# Mutating a helical minibinder against a DUF4259 protein

The target was a DUF4259 domain-containing protein, possibly a single domain of a longer chain. Its binding site spanned helices and loops, including the N-terminus, and mixed many acidic side chains with a few hydrophobic ones.

Target sequence: MGAWSSGPFDNDDAVDFLMALENVPSWETVRAIFDAVLSHGDYVELPDGARAYAAAALVTVATGNSDISAQDIYMTLDAMGPPPEGLVTVAKRALRQITRGDSEIRELFLDSGSYNNWLDTVAAVDAALNP

Starting binder, 72 residues: SRRERKRAVRLFLASEEGQRYAERRMAELYEENKEELARKYYSKYSGERAEGYIFRALKKMVKEELLAALAQ

Modelled complex:
Amino acid sequence: MGAWSSGPFDNDDAVDFLMALENVPSWETVRAIFDAVLSHGDYVELPDGARAYAAAALVTVATGNSDISAQDIYMTLDAMGPPPEGLVTVAKRALRQITRGDSEIRELFLDSGSYNNWLDTVAAVDAALNP
Amino acid sequence: SRRERKRAVRLFLASEEGQRYAERRMAELYEENKEELARKYYSKYSGERAEGYIFRALKKMVKEELLAALAQ
């Protein structure tokens, strides 16, 4: 229960998201995660930000641009098919919101001293979202 | 403010004292809620997955409890 690691799949909300997705595979669920972040005007709460970070990274796994250690997720991604058109765009917007706007996940990494590592990882996810 | 309270809870729970508190409090909350937690998670998930969800749910309950206490 100590400090969070800065990887997109290293937190409780990400683990819960992946397990829920394995139970009910759906790109609509992934899209809804990004929409929840983008609908917050003032402040993105930690569960929403953490799920969006994980969901964006998952999109890069689905397109073959990244790997994930949770091997069961590949079967789930196969069942879901390719990410729908437009999903990359909303993923990138959600990453911008959690890093440049007010978000609890940003505050968490500022407080822990892992902020620069986190920003580097977000930048890598953002780059991997490009075709 | 709400953001200040969230920060205070995060810093406390990251400390050694906060971790010891959370472990004890999670055990108490589990005993108080075990039938409800079992009904909620063992109906949907295998044992190991259900236990993982329960563990993370208990962590969230502790965080929310501390936030509520500070909001008084």

All structures were predicted, and each effect reflects a computed interface score rather than a measurement.

## 1. Arg10Asn + Ala22Gln

In the binder's first helix, Arg10 formed salt bridges with target Glu104 and Asp111 and lay against Glu107 and Leu108. Ala22, in its second helix, touched target Met1. The predicted loss was large, and the mutant could not be placed confidently. Short, neutral asparagine probably could not replace those bridges, though Gln22 may have contributed.

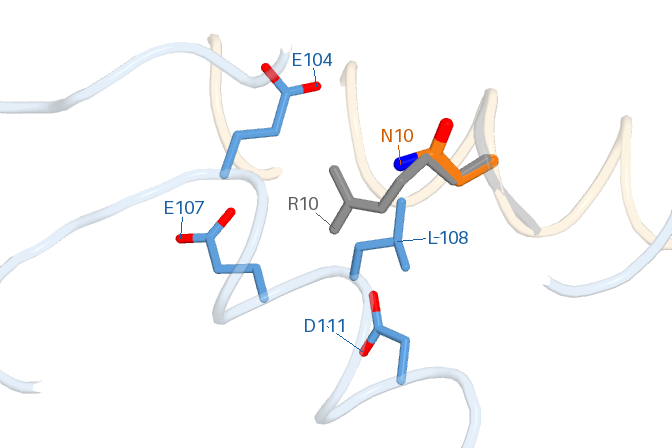
Arg10Asn on the earlier pose, with the old side chain gray, the new one orange, and target Glu104, Glu107, Leu108 and Asp111 blue. Each close-up shows one of several predicted models, with close polar atoms joined by dashes; the description keeps to bonds found in a majority of the models.

## 2. Lys6Arg + Gln19Arg

Binder Lys6, in helix 1, bridged target Glu45 and Glu104, while Gln19 in helix 2 only grazed target Met1 and Gly2. Predicted binding was improved, and this mutant became the running best. Arg6 kept both bridges and added packing against Glu45, and binder Leu11 now met target Asp111. Arg19 made no consistent contact, so the broad guanidinium group at position 6 seemed the likelier cause.

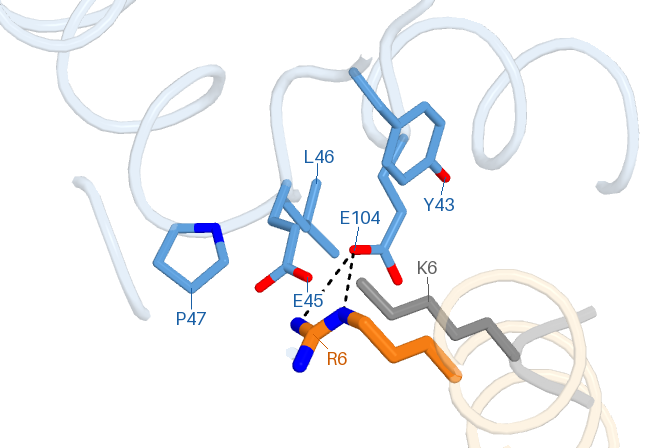
Lys6Arg with target Tyr43, Glu45, Leu46, Pro47 and Glu104.

## 3. Arg3His + Arg10Ala

Arg3, also in binder helix 1, rested against target Tyr43 and paired with Asp102 and Glu107. Arg10 now bridged target Glu104, Glu107 and Asp111. The mutant was far inferior by the score and had no reliable placement, plausibly because neither alanine nor mostly neutral histidine could offset this acidic cluster.

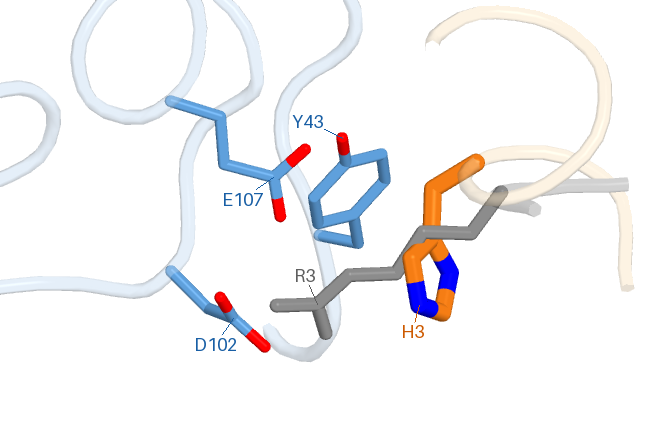
Arg3His on the earlier pose, with target Tyr43, Asp102 and Glu107.

## 4. Arg3Leu + Arg10Lys

The same two arginines facing the acidic cluster became leucine and lysine. Predicted binding was sharply reduced, leaving the docking uncertain. Retaining charge at position 10 was therefore insufficient here: Arg3, the forked tip of Arg10, or both apparently mattered.

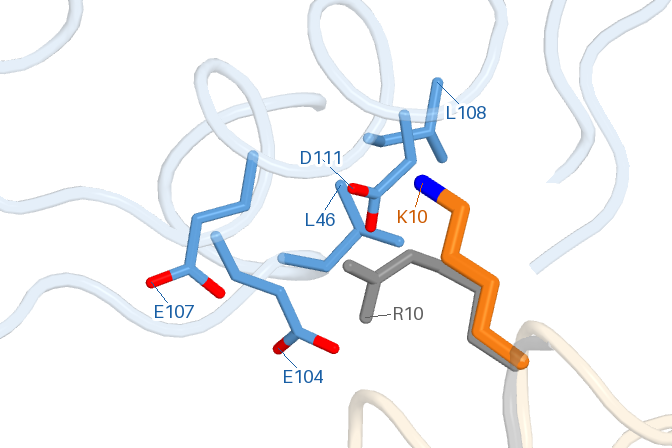
Arg10Lys on the earlier pose, with target Glu104, Glu107 and Asp111.

## 5. Arg3Tyr + Arg49Asn

Binder Arg3 bridged target Asp102 and Glu107, and Arg49, in helix 3, bridged target Glu22 and Asp72. Replacing both brought a large predicted loss and no trustworthy complex. Tyrosine and asparagine can donate hydrogen bonds, but the charges were probably missed.

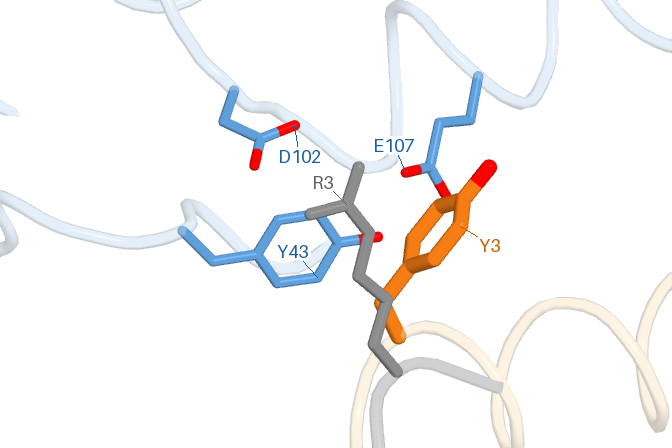
Arg3Tyr on the earlier pose, with target Tyr43, Asp102 and Glu107.

## 6. Arg10His + Arg56Leu

Arg10, with its three salt bridges, was changed alongside Arg56 of helix 3, which lay against target Asp12 and paired with Asp16. By the score this was far inferior. The binder's position became uncertain, perhaps because two separate acidic patches lost partners together.

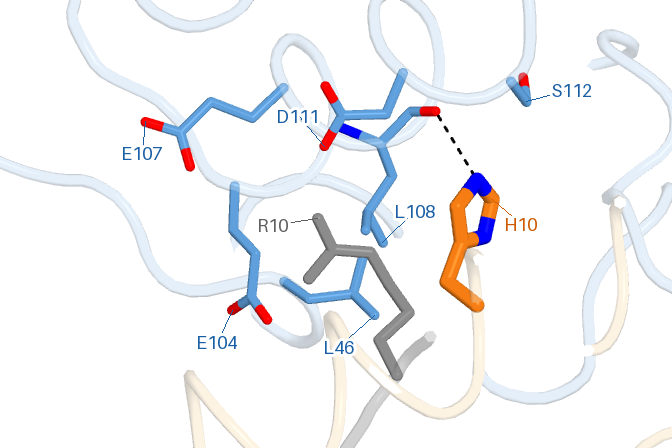
Arg10His with target Glu104, Glu107, Leu108 and Asp111.

## 7. Arg6Asn + Arg56Phe

Binder Arg6 held target Glu45 and Glu104, and Arg56 held target Asp16. Predicted binding was greatly reduced, and no dependable arrangement emerged. Asparagine likely lacked the necessary reach and charge, and a phenyl ring is a poor partner for aspartate.

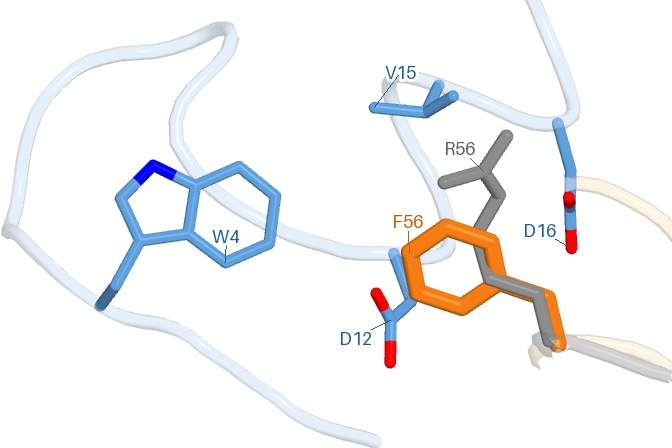
Arg56Phe on the earlier pose, with target Trp4, Asp12, Val15 and Asp16.

## 8. Arg10Val + Arg56Asn

Valine replaced the arginine beside target Leu108 and its acidic neighbours, and asparagine replaced the one bridging target Asp16. A large predicted loss followed, without a credible pose. Any hydrophobic contact valine could offer apparently fell short of the lost salt bridges.

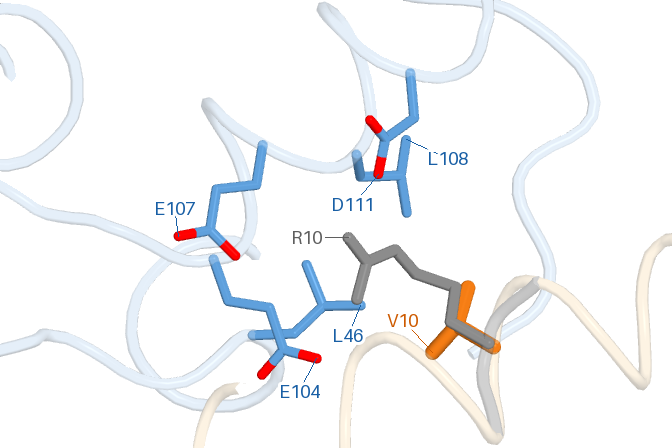
Arg10Val on the earlier pose, with target Glu104, Leu108 and Asp111.

## 9. Arg2Glu + Lys63Glu

Arg2, at the start of binder helix 1, paired with target Glu45, while Lys63 in helix 3 merely brushed target Met1. The double charge reversal was far inferior by the score. Its contacts could not be trusted, but repulsion from the acidic surface was a reasonable explanation.

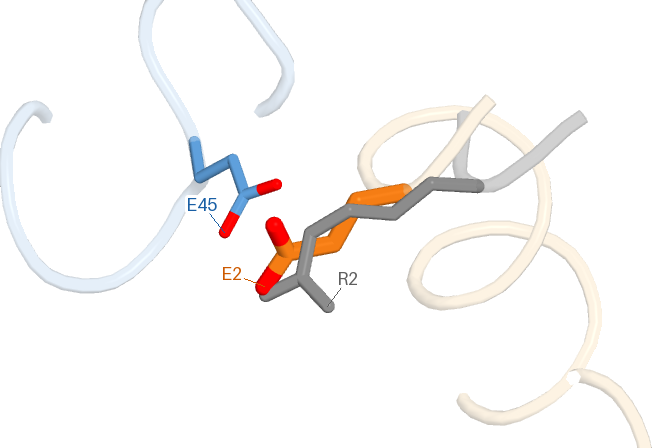
Arg2Glu on the earlier pose, with target Glu45.

## 10. Leu11Arg + Tyr45Phe

Binder Leu11 touched target Asp111, and Tyr45, in the loop before helix 3, hydrogen-bonded to target Asn23. Predicted binding was heavily reduced, with no settled placement. Extra positive charge was thus no guarantee. Crowding among the helix 1 arginines or loss of the tyrosine hydroxyl may have been responsible.

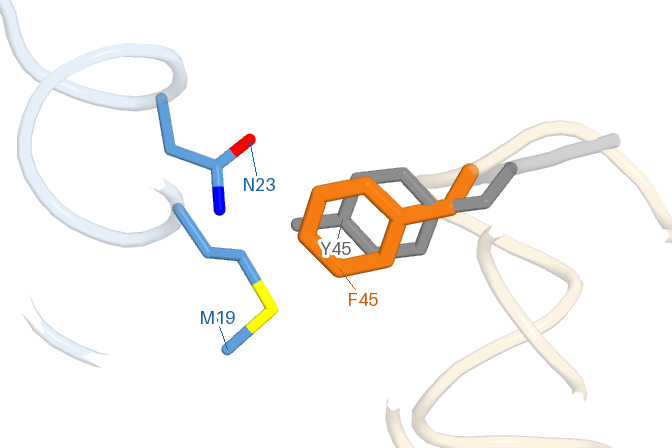
Tyr45Phe on the earlier pose, with target Met19 and Asn23.

## 11. Arg10Leu + Tyr45His

This mutant altered Arg10, at the target's acidic cluster, and Tyr45, at target Asn23. The predicted loss was large and the complex poorly defined. Leucine's inability to form salt bridges was a likely factor, though histidine's share could not be separated.

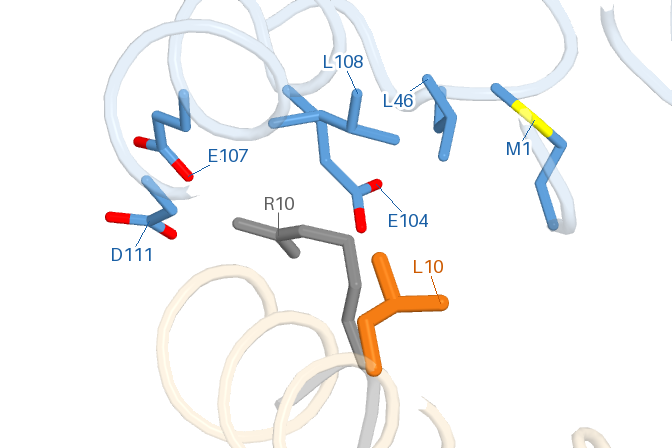
Arg10Leu on the earlier pose, with target Glu104, Glu107 and Asp111.

## 12. Arg6Leu + Arg10Leu

These binder arginines, one helical turn apart, shared target Glu104 and between them also bridged Glu45, Glu107 and Asp111. The leucine pair was far inferior by the score and docked unconvincingly. Leucine suits helices, so lost charge pairing seemed likelier than a disrupted helix.

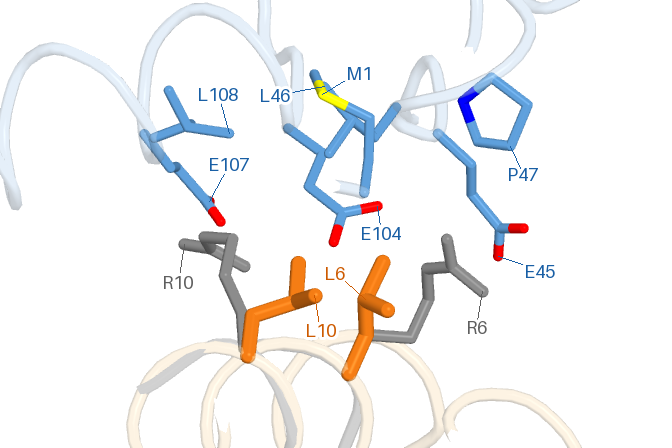
Arg6Leu + Arg10Leu on the earlier pose, with target Glu45, Glu104, Glu107 and Leu108.

## 13. Arg49Val + Lys63Thr

In binder helix 3, Arg49 bridged target Glu22 and Asp72, whereas Lys63 hardly reached Met1. Predicted binding was steeply reduced, and the pose was doubtful despite an unchanged helix 1. The missing Arg49 bridges were the main suspect, although two β-branched residues could also have weakened helix 3.

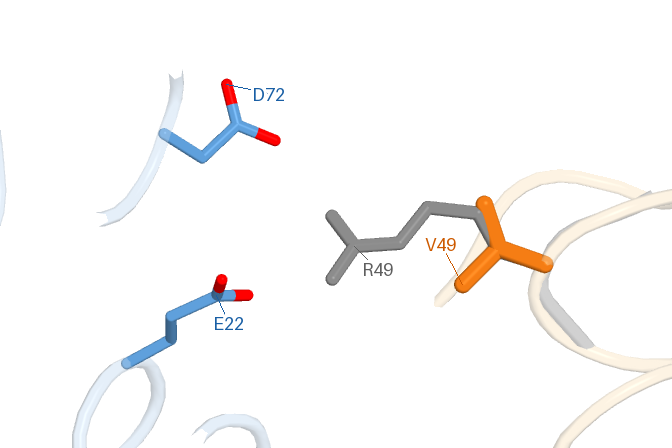
Arg49Val on the earlier pose, with target Glu22 and Asp72.

## 14. Arg3Tyr + Lys59Tyr

Tyrosines replaced Arg3, partner of target Asp102 and Glu107, and helix 3's Lys59, partner of target Asp12. The result was a large predicted loss with no reliable geometry. Aromatic bulk apparently could not substitute for charge at one or both positions.

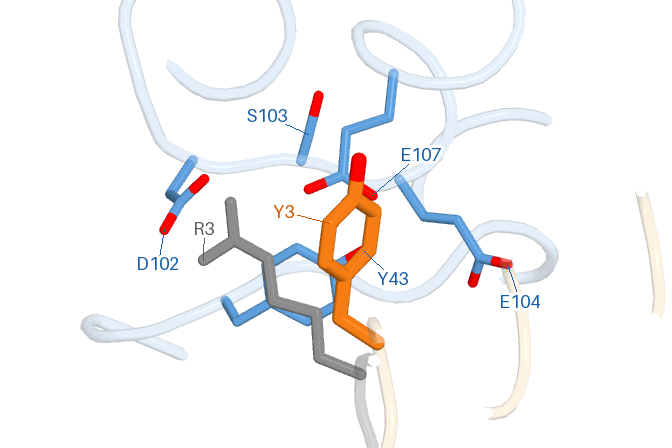
Arg3Tyr on the earlier pose, with target Tyr43, Asp102, Glu104 and Glu107.

## 15. Arg2Met + Arg10Met

Binder Arg2 paired with target Glu45, and Arg10 with the three carboxylates around target Leu108. This mutant was far inferior by the score, its placement unresolved. Methionine keeps much of arginine's length and flexibility, which pointed to the charged tips as the missing feature.

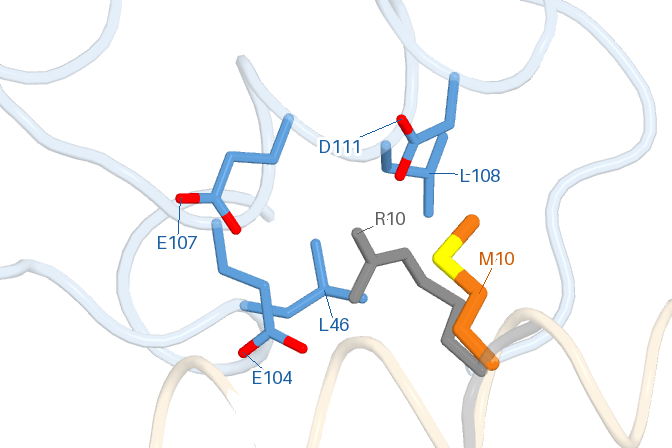
Arg10Met on the earlier pose, with target Glu104, Glu107, Leu108 and Asp111.

## 16. Lys59Gln + Lys63Arg

Binder Lys59 bridged target Asp12, and Lys63, a turn further on, skimmed target Met1. Predicted binding was strongly reduced. Gln59 lay against Met1, Arg63 bridged target Asp12 and Asp13, and the binder shifted. Target Met19 traded binder Tyr53 for Lys40 and Tyr41, while binder Lys44 hydrogen-bonded to target Asn23. Moving the Asp12 bridge along the helix may have imposed a poorer register despite these new contacts.

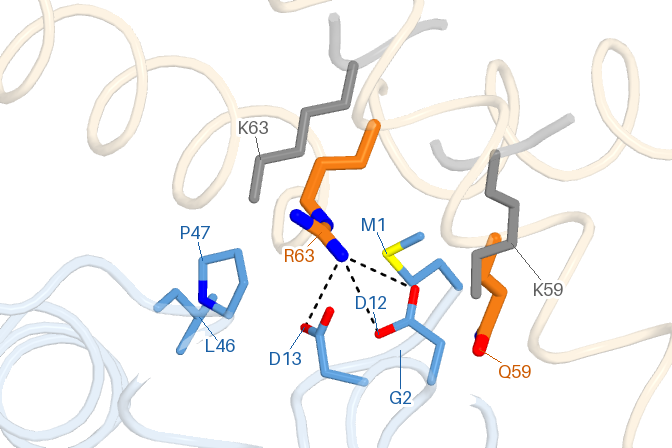
Lys59Gln + Lys63Arg with target Met1, Gly2, Asp12 and Asp13.

## 17. Tyr45Trp + Tyr53Val

The binder's loop Tyr45 hydrogen-bonded to target Asn23, and Tyr53 in helix 3 leaned on target Met19. The predicted gain was large, making this the running best. Trp45 lacked the hydrogen bond but covered both Met19 and Asn23, and Val53 still touched Met19. A larger ring paired with a smaller side chain may have fitted the methionine better, though neither mutation was tested alone.

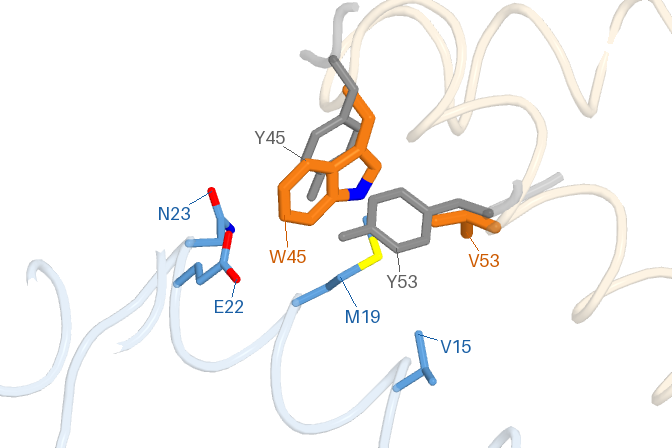
Tyr45Trp + Tyr53Val with target Val15, Met19, Glu22 and Asn23.

## 18. Trp45Tyr + Lys59Gly

Trp45, over target Met19 and Asn23, reverted to tyrosine, and glycine replaced Lys59, which touched target Met1 and bridged Asp12. The mutant was inferior by the score. Tyr45 kept both packing partners and binder Arg3 gained packing against target Asp102, but Gly59 made no lasting contact. That suggested position 59 as a cause, without excluding the smaller ring.

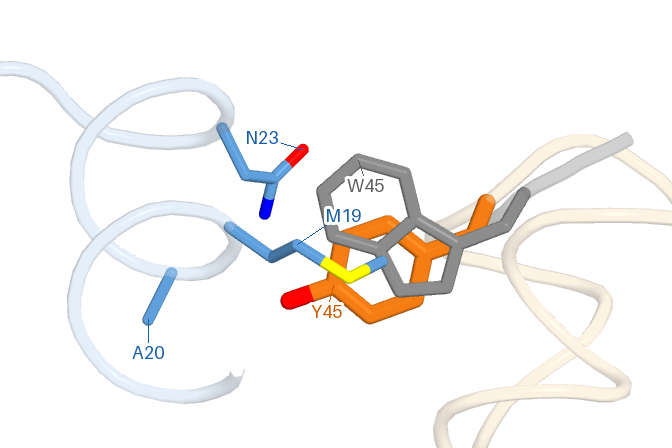
Trp45Tyr with target Met19, Ala20 and Asn23.

## 19. Arg56Asn + Lys59His

Binder Arg56 stretched across target Asp12 and Val15 and bridged Asp16, while Lys59 engaged target Met1 and Asp12. Changing both gave a large predicted loss. Asn56 still touched both aspartates but lost Val15 and offered Asp16 a hydrogen bond in place of the bridge. His59 found no steady partner, and binder Leu11 left target Asp111. Neutral polar contact was probably a weak substitute for two salt bridges.

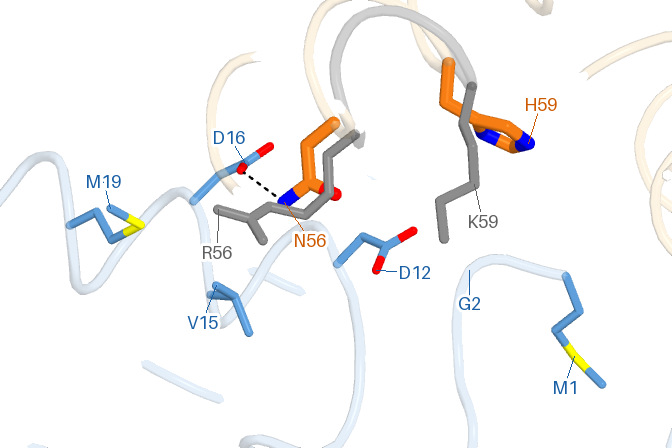
Arg56Asn + Lys59His with target Met1, Asp12, Val15 and Asp16.

## What this target wants from a binder

The best design was mutant 17, carrying Lys6Arg + Gln19Arg + Tyr45Trp + Tyr53Val. It was far superior to the start by the score, with a confidently predicted interface.

Final sequence: SRRERRRAVRLFLASEEGRRYAERRMAELYEENKEELARKYYSKWSGERAEGVIFRALKKMVKEELLAALAQ

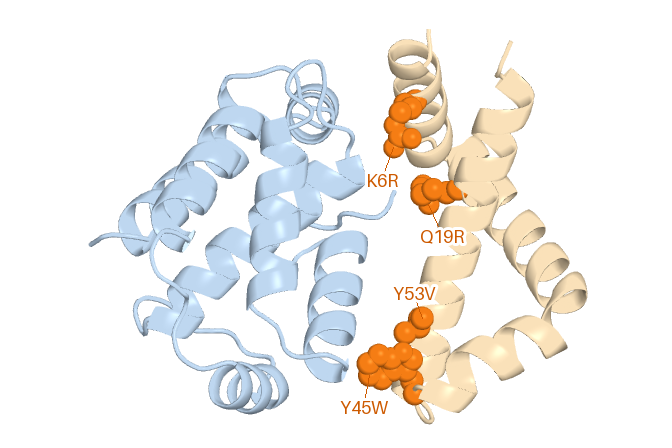
The final complex, target pale blue and binder pale orange, with side chains that differ from the start as orange spheres.

The predictions favored long, positively charged side chains along two binder helices. In helix 1, arginines at 2, 3, 6, 7 and 10 met target Glu45, Asp102, Glu104, Glu107 and Asp111. In helix 3, Arg49 paired with target Glu22 and Asp72, Arg56 with Asp16, and Lys59 with Asp12. Around target Met19, they favored hydrophobic packing from binder Trp45 together with Val53. Because mutations came in pairs and Arg7 was never varied, each position's individual weight remained an inference.

The predictions disfavored exchanging the bridging residues for neutral or acidic ones, since every mutant that did so lost ground. Adding arginine at 11 or 63 did not rescue the mutations that accompanied it, which suggested that positive charge should be placed to meet particular carboxylates.